# Redesigning a minibinder for a glycerophosphodiester phosphodiesterase

The target is a glycerophosphodiester phosphodiesterase from Pseudoglutamicibacter, possibly a single domain of it.

Target sequence: MPRIFAHRGSSGRYAENTRAAFMQAICDGADGLECDVRLTADGEVVVHHDEKLGRTSNGEGAVSDWSLAELRKLDFSSWKTSSWPAEYGGAGEQLLTLSELLEIAAAAGRPIELAVEVKHTPAHNPELDDAVVEILTTHPS

Starting minibinder: DEAEFYRQRRRLERRLARRGRLRPDRDGRFVFEVGSGNRPIWIAIFPFEVYRDDDGRWRLRILIVVFNNRDDLRRYLR

The predicted pose of the binder on its target:
Amino acid sequence: MPRIFAHRGSSGRYAENTRAAFMQAICDGADGLECDVRLTADGEVVVHHDEKLGRTSNGEGAVSDWSLAELRKLDFSSWKTSSWPAEYGGAGEQLLTLSELLEIAAAAGRPIELAVEVKHTPAHNPELDDAVVEILTTHPS
Amino acid sequence: DEAEFYRQRRRLERRLARRGRLRPDRDGRFVFEVGSGNRPIWIAIFPFEVYRDDDGRWRLRILIVVFNNRDDLRRYLR
């Protein structure tokens, strides 16, 4: 079916895979969102394309070596832009978990399609698969 | 490799079937009601897709639709 999917959100305007990029894509009327997911060191599922930090953040090393709490202290936006509308959250809110992206989609006021690309680089990791399915079927808390 | 991603797809689809209270519909979709704070969220999950991206890497794509009310869900599933 021909639909408009925002690849990593409105990534031409805001930093890819961030709160601002996805909220802007929804405001622009995208039919769906595309995101990339990876596991953190403490088993959280975050929205991030590259295996390693750096290209899209001020961090270094593999995403899988950092806890969610540590990742939230990094800057995922300045490589692309220094500002976005205040309603799209502060700098510390730009990194998303998959659960947070689901909440953004649920709040859109219309059905939102979400294409979740499960990143197994460098090797297949069944723990990521299981964590994604758990989130999509039970949504904790 | 490609075979690994198809094994992954099969394993995950079996897990969805075990967690669902009903069999998938005619289009192979599973529907889950999930808790999210004070408001329910409904997720329709399509059969998983294994594909090769533009960089030549094998990927698993999971397509879902997220709803915040039953009427939109019912219209979508018709």

All structures and binding effects described here were computed, and none was measured in an experiment.

1. The first mutant, I62->A + I64->L, changed the binder's fourth strand, whose backbone paired with a target strand. I62 had rested against target V118, and I64 against target L114 and L136. Predicted binding was about the same, so the starting design remained the template, the best design so far. The backbone hydrogen bonds to V116 and L114 survived while the contacts with V118 and L136 disappeared, suggesting that the pairing could tolerate some loss of side-chain packing.

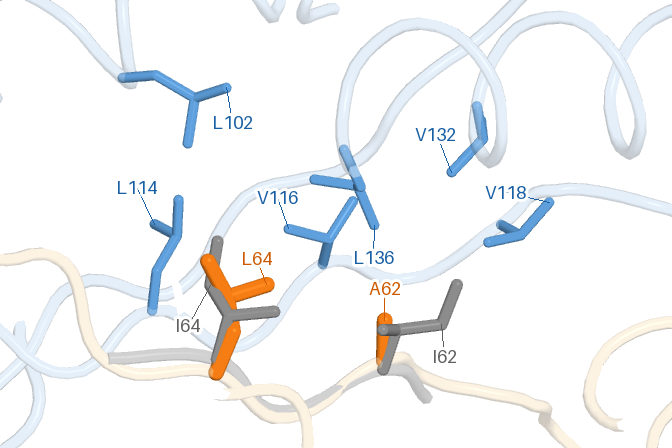
I62->A + I64->L near target L114, V116, V118 and L136, with old side chains in gray, new ones in orange and target residues in blue. Only one of the repeated predictions is pictured each time, with dashes for its possible hydrogen bonds; the text follows the consensus of the predictions, so the two can differ.

2. I62->V alone trimmed one carbon from the side chain that touched target V118. The mutant was neither a better nor a poorer predicted binder. Valine kept the backbone bond to target V116 and leaned on that residue instead. Isoleucine and valine are both branched near the backbone and suit strands, which may explain the easy exchange.

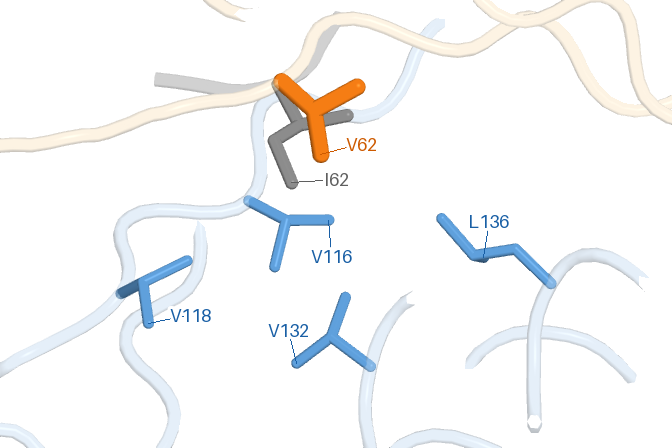
I62->V beside target V116, V118, V132 and L136.

3. In Q8->R + V65->T, the first-helix glutamine had touched target H124 and hydrogen-bonded to target D129, while V65, in the fourth strand, lay against target E113. The pair left predicted binding essentially level. R8 formed a salt bridge with D129 and a hydrogen bond to H124, and T65 stayed against E113. Binder R15 lost its salt bridge to target E134, perhaps offsetting any gain.

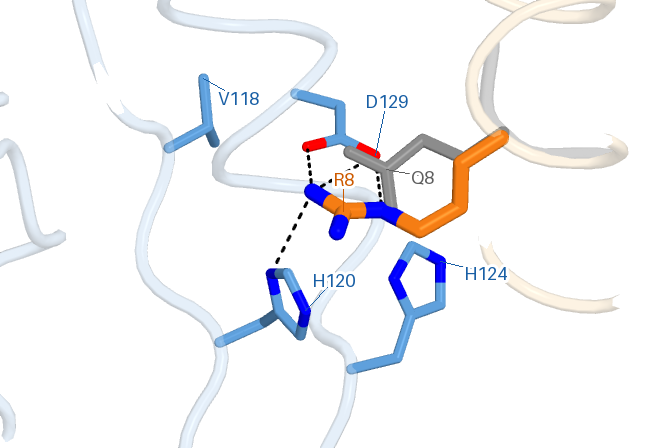
Q8->R with target V118, H120, H124 and D129.

4. L16->F + I45->M altered the first helix and second strand. L16 had only grazed target V133 and T137, and I45 had done the same at L136 and T137. The mutant was a comparable predicted binder. F16 reached V133, L136 and T137, and M45 met L136, but binder R15 and Y51 lost polar links to target E134 and E117. Fuller coverage of this largely hydrophobic helix face brought no net benefit.

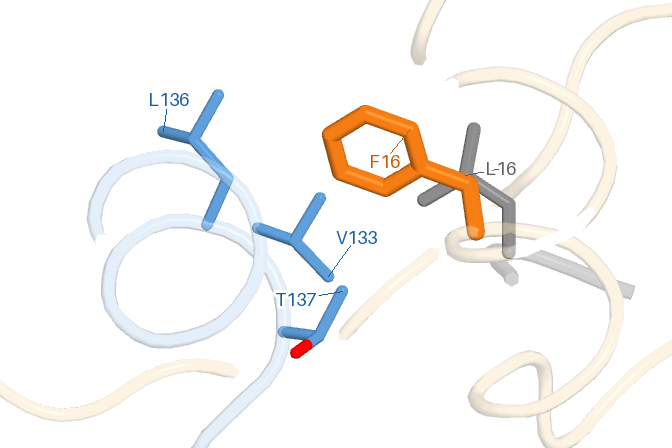
L16->F facing target V133, L136 and T137.

5. Next came I41->W + L60->Q + L63->E. I41, in the second strand, had touched target A106. In the fourth strand, L60 had paired its backbone with target V118, and L63 had covered the target's F5 and A115. The result was a poorer predicted binder, and it was dropped. Q60 kept the pairing and added a hydrogen bond to target H120, but W41 found no stable contact, E63 hardly reached the target, and binder Q8 let go of D129. A charge facing a nonpolar patch or an oversized tryptophan could be responsible, though no replacement was tested alone.

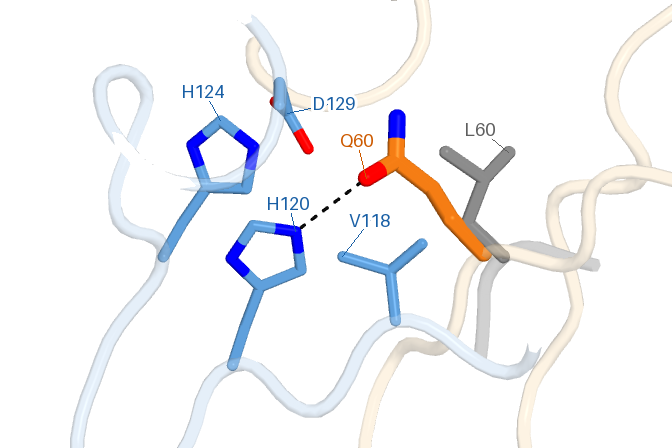
L60->Q near target V118, H120, H124 and D129.

6. R61->K replaced a fourth-strand arginine that lay over target A115 and formed a salt bridge with target E117. Predicted binding hardly moved. The shorter lysine lost the bridge and only brushed A115 and V116. That charge pair seemed dispensable, possibly because binder R59 also engaged E117.

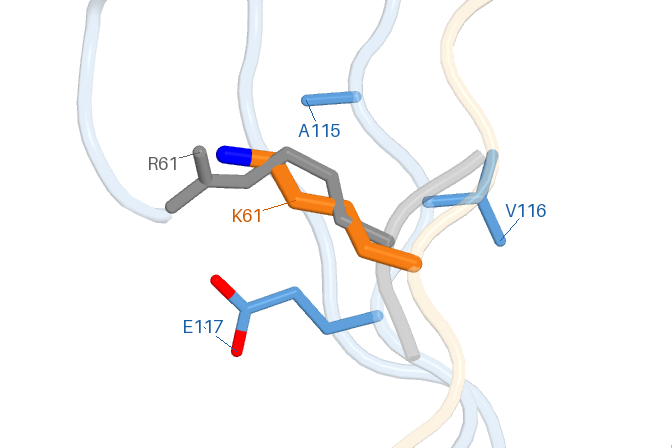
R61->K beside target A115, V116 and E117.

7. Q8->R + E33->V combined a replacement of the glutamine touching target H124 and D129 with one in the first strand, where E33 had no lasting target contact. This mutant was a better predicted binder and became the template. R8 paired with D129 and hydrogen-bonded to the backbone of target V118, while V33 met target H139. Binder V34 also gained contact with target L136, and I41 with L102 and E103. A strand-friendly valine may have helped the sheet settle against the target. Still, R8 sat differently than in mutant 3, so the gain cannot be assigned to V33 alone.

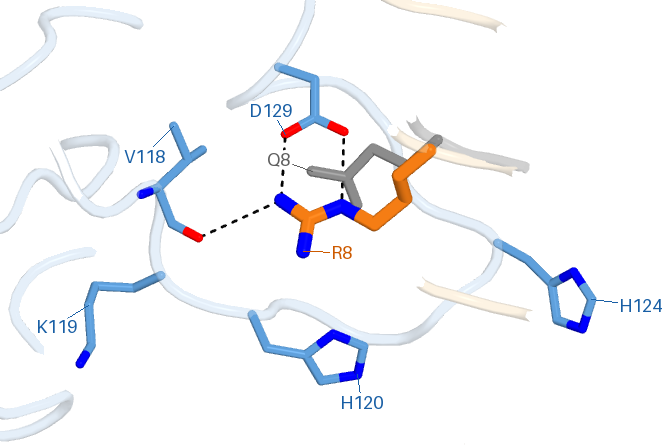
Q8->R among target V118, K119, H120, H124 and D129.

8. F5->D put an acid in the binder's first helix, where the phenylalanine ring had rested on target H120. That single replacement made a much poorer predicted binder. D5 had no steady target contact, and binder R59 lost its salt bridge to E117; polar contacts regained by R15 and Y51 did not compensate. The ring probably anchored this end of the helix in a way that a short, charged side chain could not.

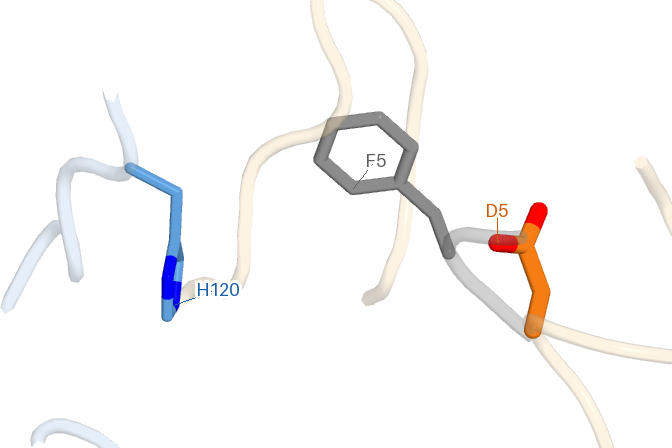
F5->D next to target H120.

9. L16->F + F67->L changed the helix leucine at the fringe of target V133 and T137, along with the fourth-strand ring lying on target P111. The template gave way at neither position, as the mutant was a poorer predicted binder. F16 again covered V133, L136 and T137, and L67 still touched P111, but binder V34 lost L136 and T138, and I41 lost L102. Aromatic rings stack well on proline, so leucine may have been a weaker partner. Alternatively, F16, tolerated in mutant 4, may have crowded the sheet in this template.

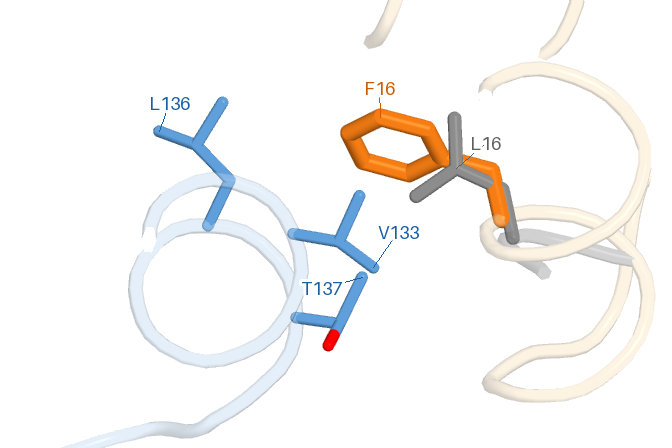
L16->F alongside target V133, L136 and T137.

10. V66->A + F67->Y + Y76->V involved the end of the fourth strand and the second helix. V66 had packed against target A105 and A106, F67 and Y76 had both touched target P111, and Y76 had hydrogen-bonded to target E113. Predicted binding fell sharply. A66 retained its backbone bond to target I112 but lost its packing, and V76 kept P111 without the bond to E113. Y67 added contacts with target G109 and R110. The two shortened side chains were plausible causes, although their shares could not be separated.

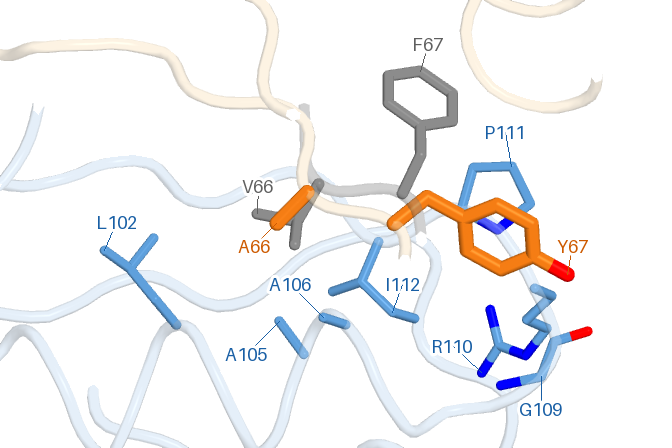
V66->A + F67->Y near target A105, A106, G109, R110, P111 and I112.

11. L60->R changed the fourth-strand residue whose backbone paired with target V118. The mutant was a far poorer predicted binder. No reliable bound arrangement emerged, so contacts could not explain the loss. Glutamine here had also been part of a poorer design, hinting that leucine's nonpolar side chain mattered, perhaps in supporting the binder's fold.

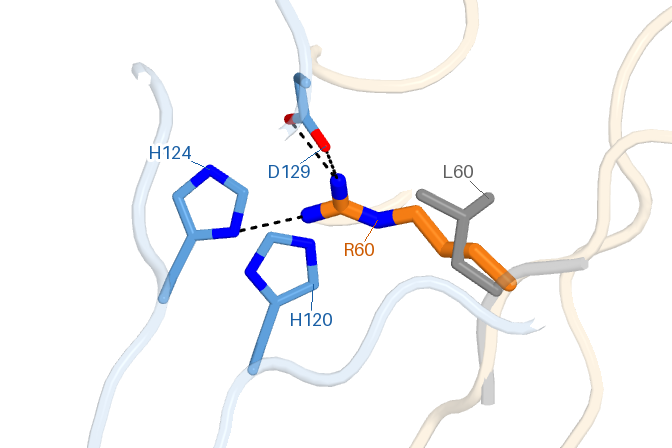
L60->R with target H120, H124 and D129.

12. Y76->N removed the second-helix tyrosine that touched target P111 and hydrogen-bonded to target E113. A poorer predicted binder resulted. N76 scarcely reached P111 and made no bond to E113, and binder V65 lost its contact with E113 too. As with valine in mutant 10, the shorter side chain apparently could not do both of tyrosine's jobs.

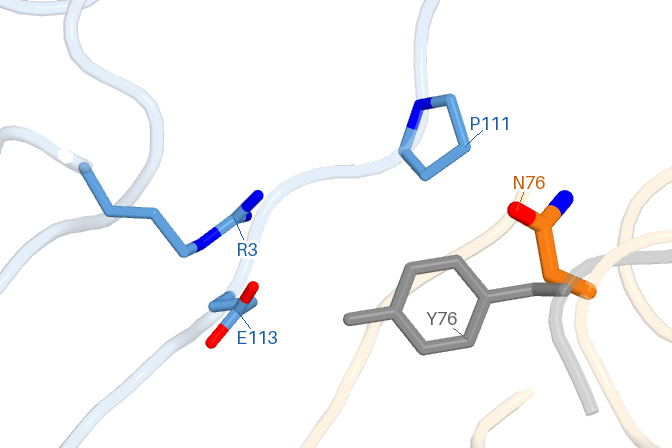
Y76->N near target R3, P111 and E113.

13. In L12->M + R59->K + I62->V, the first-helix leucine had been touching target D129. In the fourth strand, R59 had formed a salt bridge with target E117 close to the like-charged K119, and I62 had touched target V118 and L136. Together the replacements gave a better predicted binder, which took over as the template. M12 extended to target V132 and V133 as well as D129, K59 reproduced the arginine's contacts, and V62 kept only its backbone bond. Flexible methionine fitting against the two valines was the likeliest benefit, but it was not isolated.

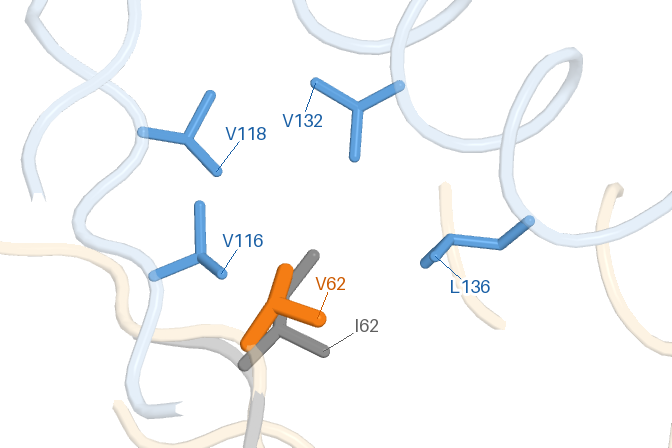
I62->V among target V116, V118, V132 and L136.

14. N68->K altered the loop after the fourth strand, where asparagine lay at the very edge of target A106. Predicted binding stayed much the same, and the template was kept. Lysine reached target G109 without forming a salt bridge, and this peripheral contact seemed to add little.

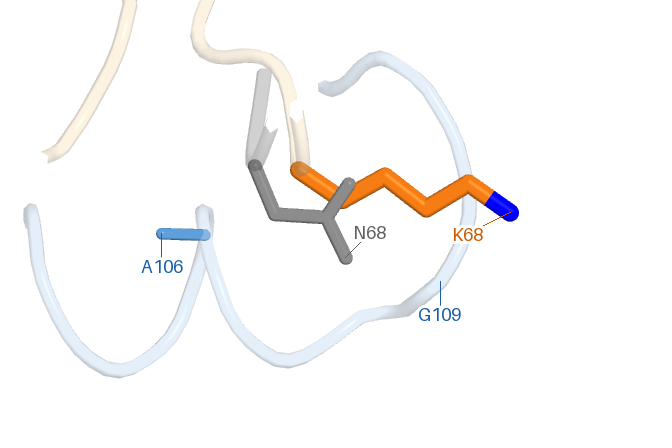
N68->K beside target A106 and G109.

15. R8->Q + A17->S + V62->I restored two starting residues and changed a first-helix alanine with no steady target contact. R8 had bound target D129 and the backbone of V118 and K119, while V62 had offered only its backbone bond to V116. The mutant was an equally good predicted binder, near enough, and was not carried forward. Q8 hydrogen-bonded to target H120 and D129, I62 regained V118 and L136, and S17 stayed out of the interface. Position 8 apparently could serve D129 with either a neutral hydrogen-bond donor or a positive charge.

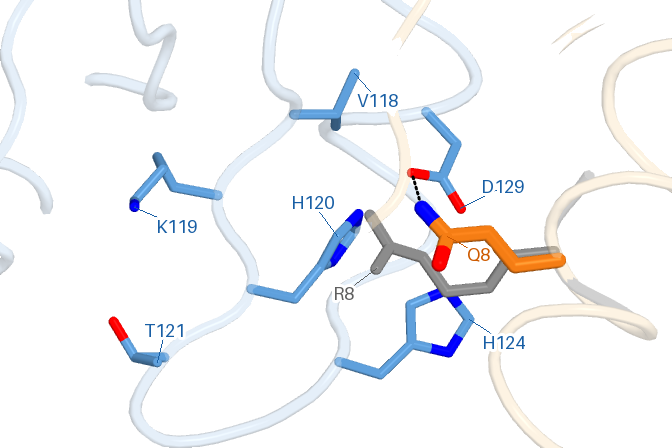
R8->Q with target V118, K119, H120, H124 and D129.

16. G37->A added a methyl group in the loop between the binder's first two strands, where glycine had no persistent target contact. This made a better predicted binder and a new template. A37 only skimmed target P140 and S141, while binder V33 gained contact with P140. Such light contacts explained little, but alanine is less flexible than glycine and may have steadied the loop.

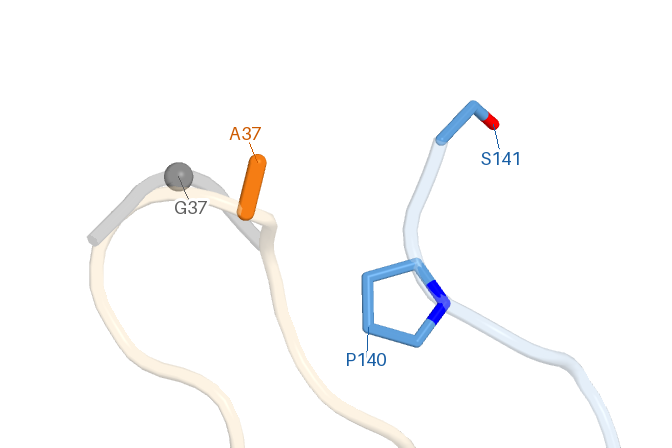
G37->A near target P140 and S141.

17. N68->S shortened the loop residue that lightly brushed target A106. There was no appreciable change in predicted binding, and the template stood. Serine was just as marginal a partner for A106. Together with the lysine result, this suggested a position tolerant of different polar side chains.

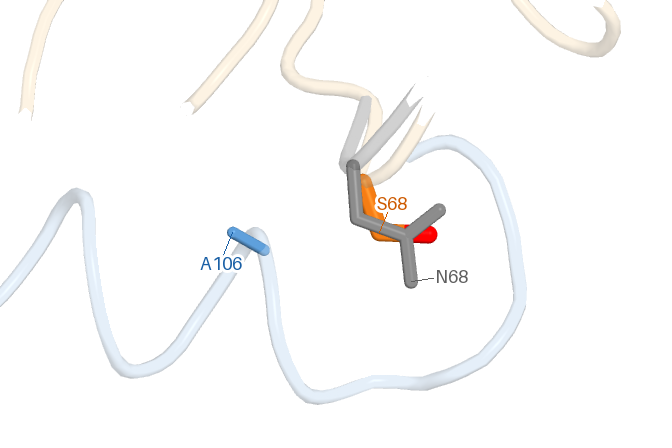
N68->S next to target A106.

The best design overall was mutant 16, a far better predicted binder than the start, with a confidently modelled interface. It carried Q8->R + L12->M + E33->V + G37->A + R59->K + I62->V.

Final minibinder: DEAEFYRRRRRMERRLARRGRLRPDRDGRFVFVVGSANRPIWIAIFPFEVYRDDDGRWKLRVLIVVFNNRDDLRRYLR

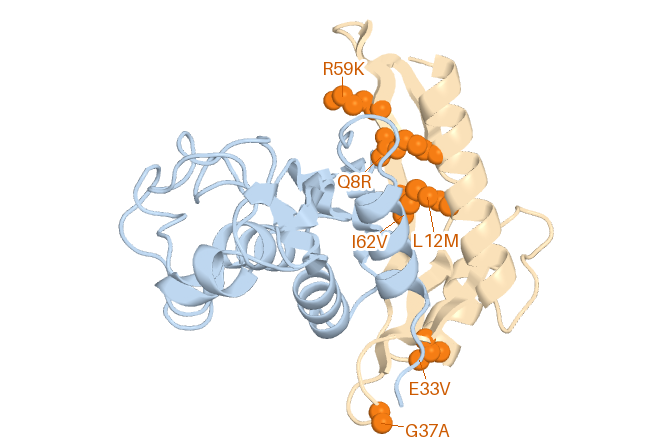
The final complex, with the target in pale blue, the binder in pale orange and side chains that differ from the start as orange spheres.

For this target, the predictions favored a binder strand that paired edge to edge with the target's, with positions 60, 62, 64 and 66 bonding to the backbone of target V118, V116, L114 and I112. Nonpolar side chains flanked that pairing: binder L63 on target F5 and A115, V66 on A105 and A106, I41 on L102 and A106, and V34, I43 and I64 on L136. Aromatic rings were favored at both ends, with binder F5 on target H120, and F67 and Y76 on P111, the tyrosine also reaching E113.

Along the first helix, the models placed binder R8, R11, R15 and R19 against target D129, D130 and E134, although glutamine also served at position 8. The improved designs included methionine at 12, valine at 33 and alanine at 37, and only the alanine was shown to help on its own. Positions 61, 62 and 68 tolerated the modest changes tried.

The predictions argued most directly against aspartate at binder position 5, arginine at 60 and a short side chain at 76. With less certainty, because these came in combinations, they also disfavored tryptophan at 41, glutamine at 60, glutamate at 63, alanine at 66 and leucine at 67.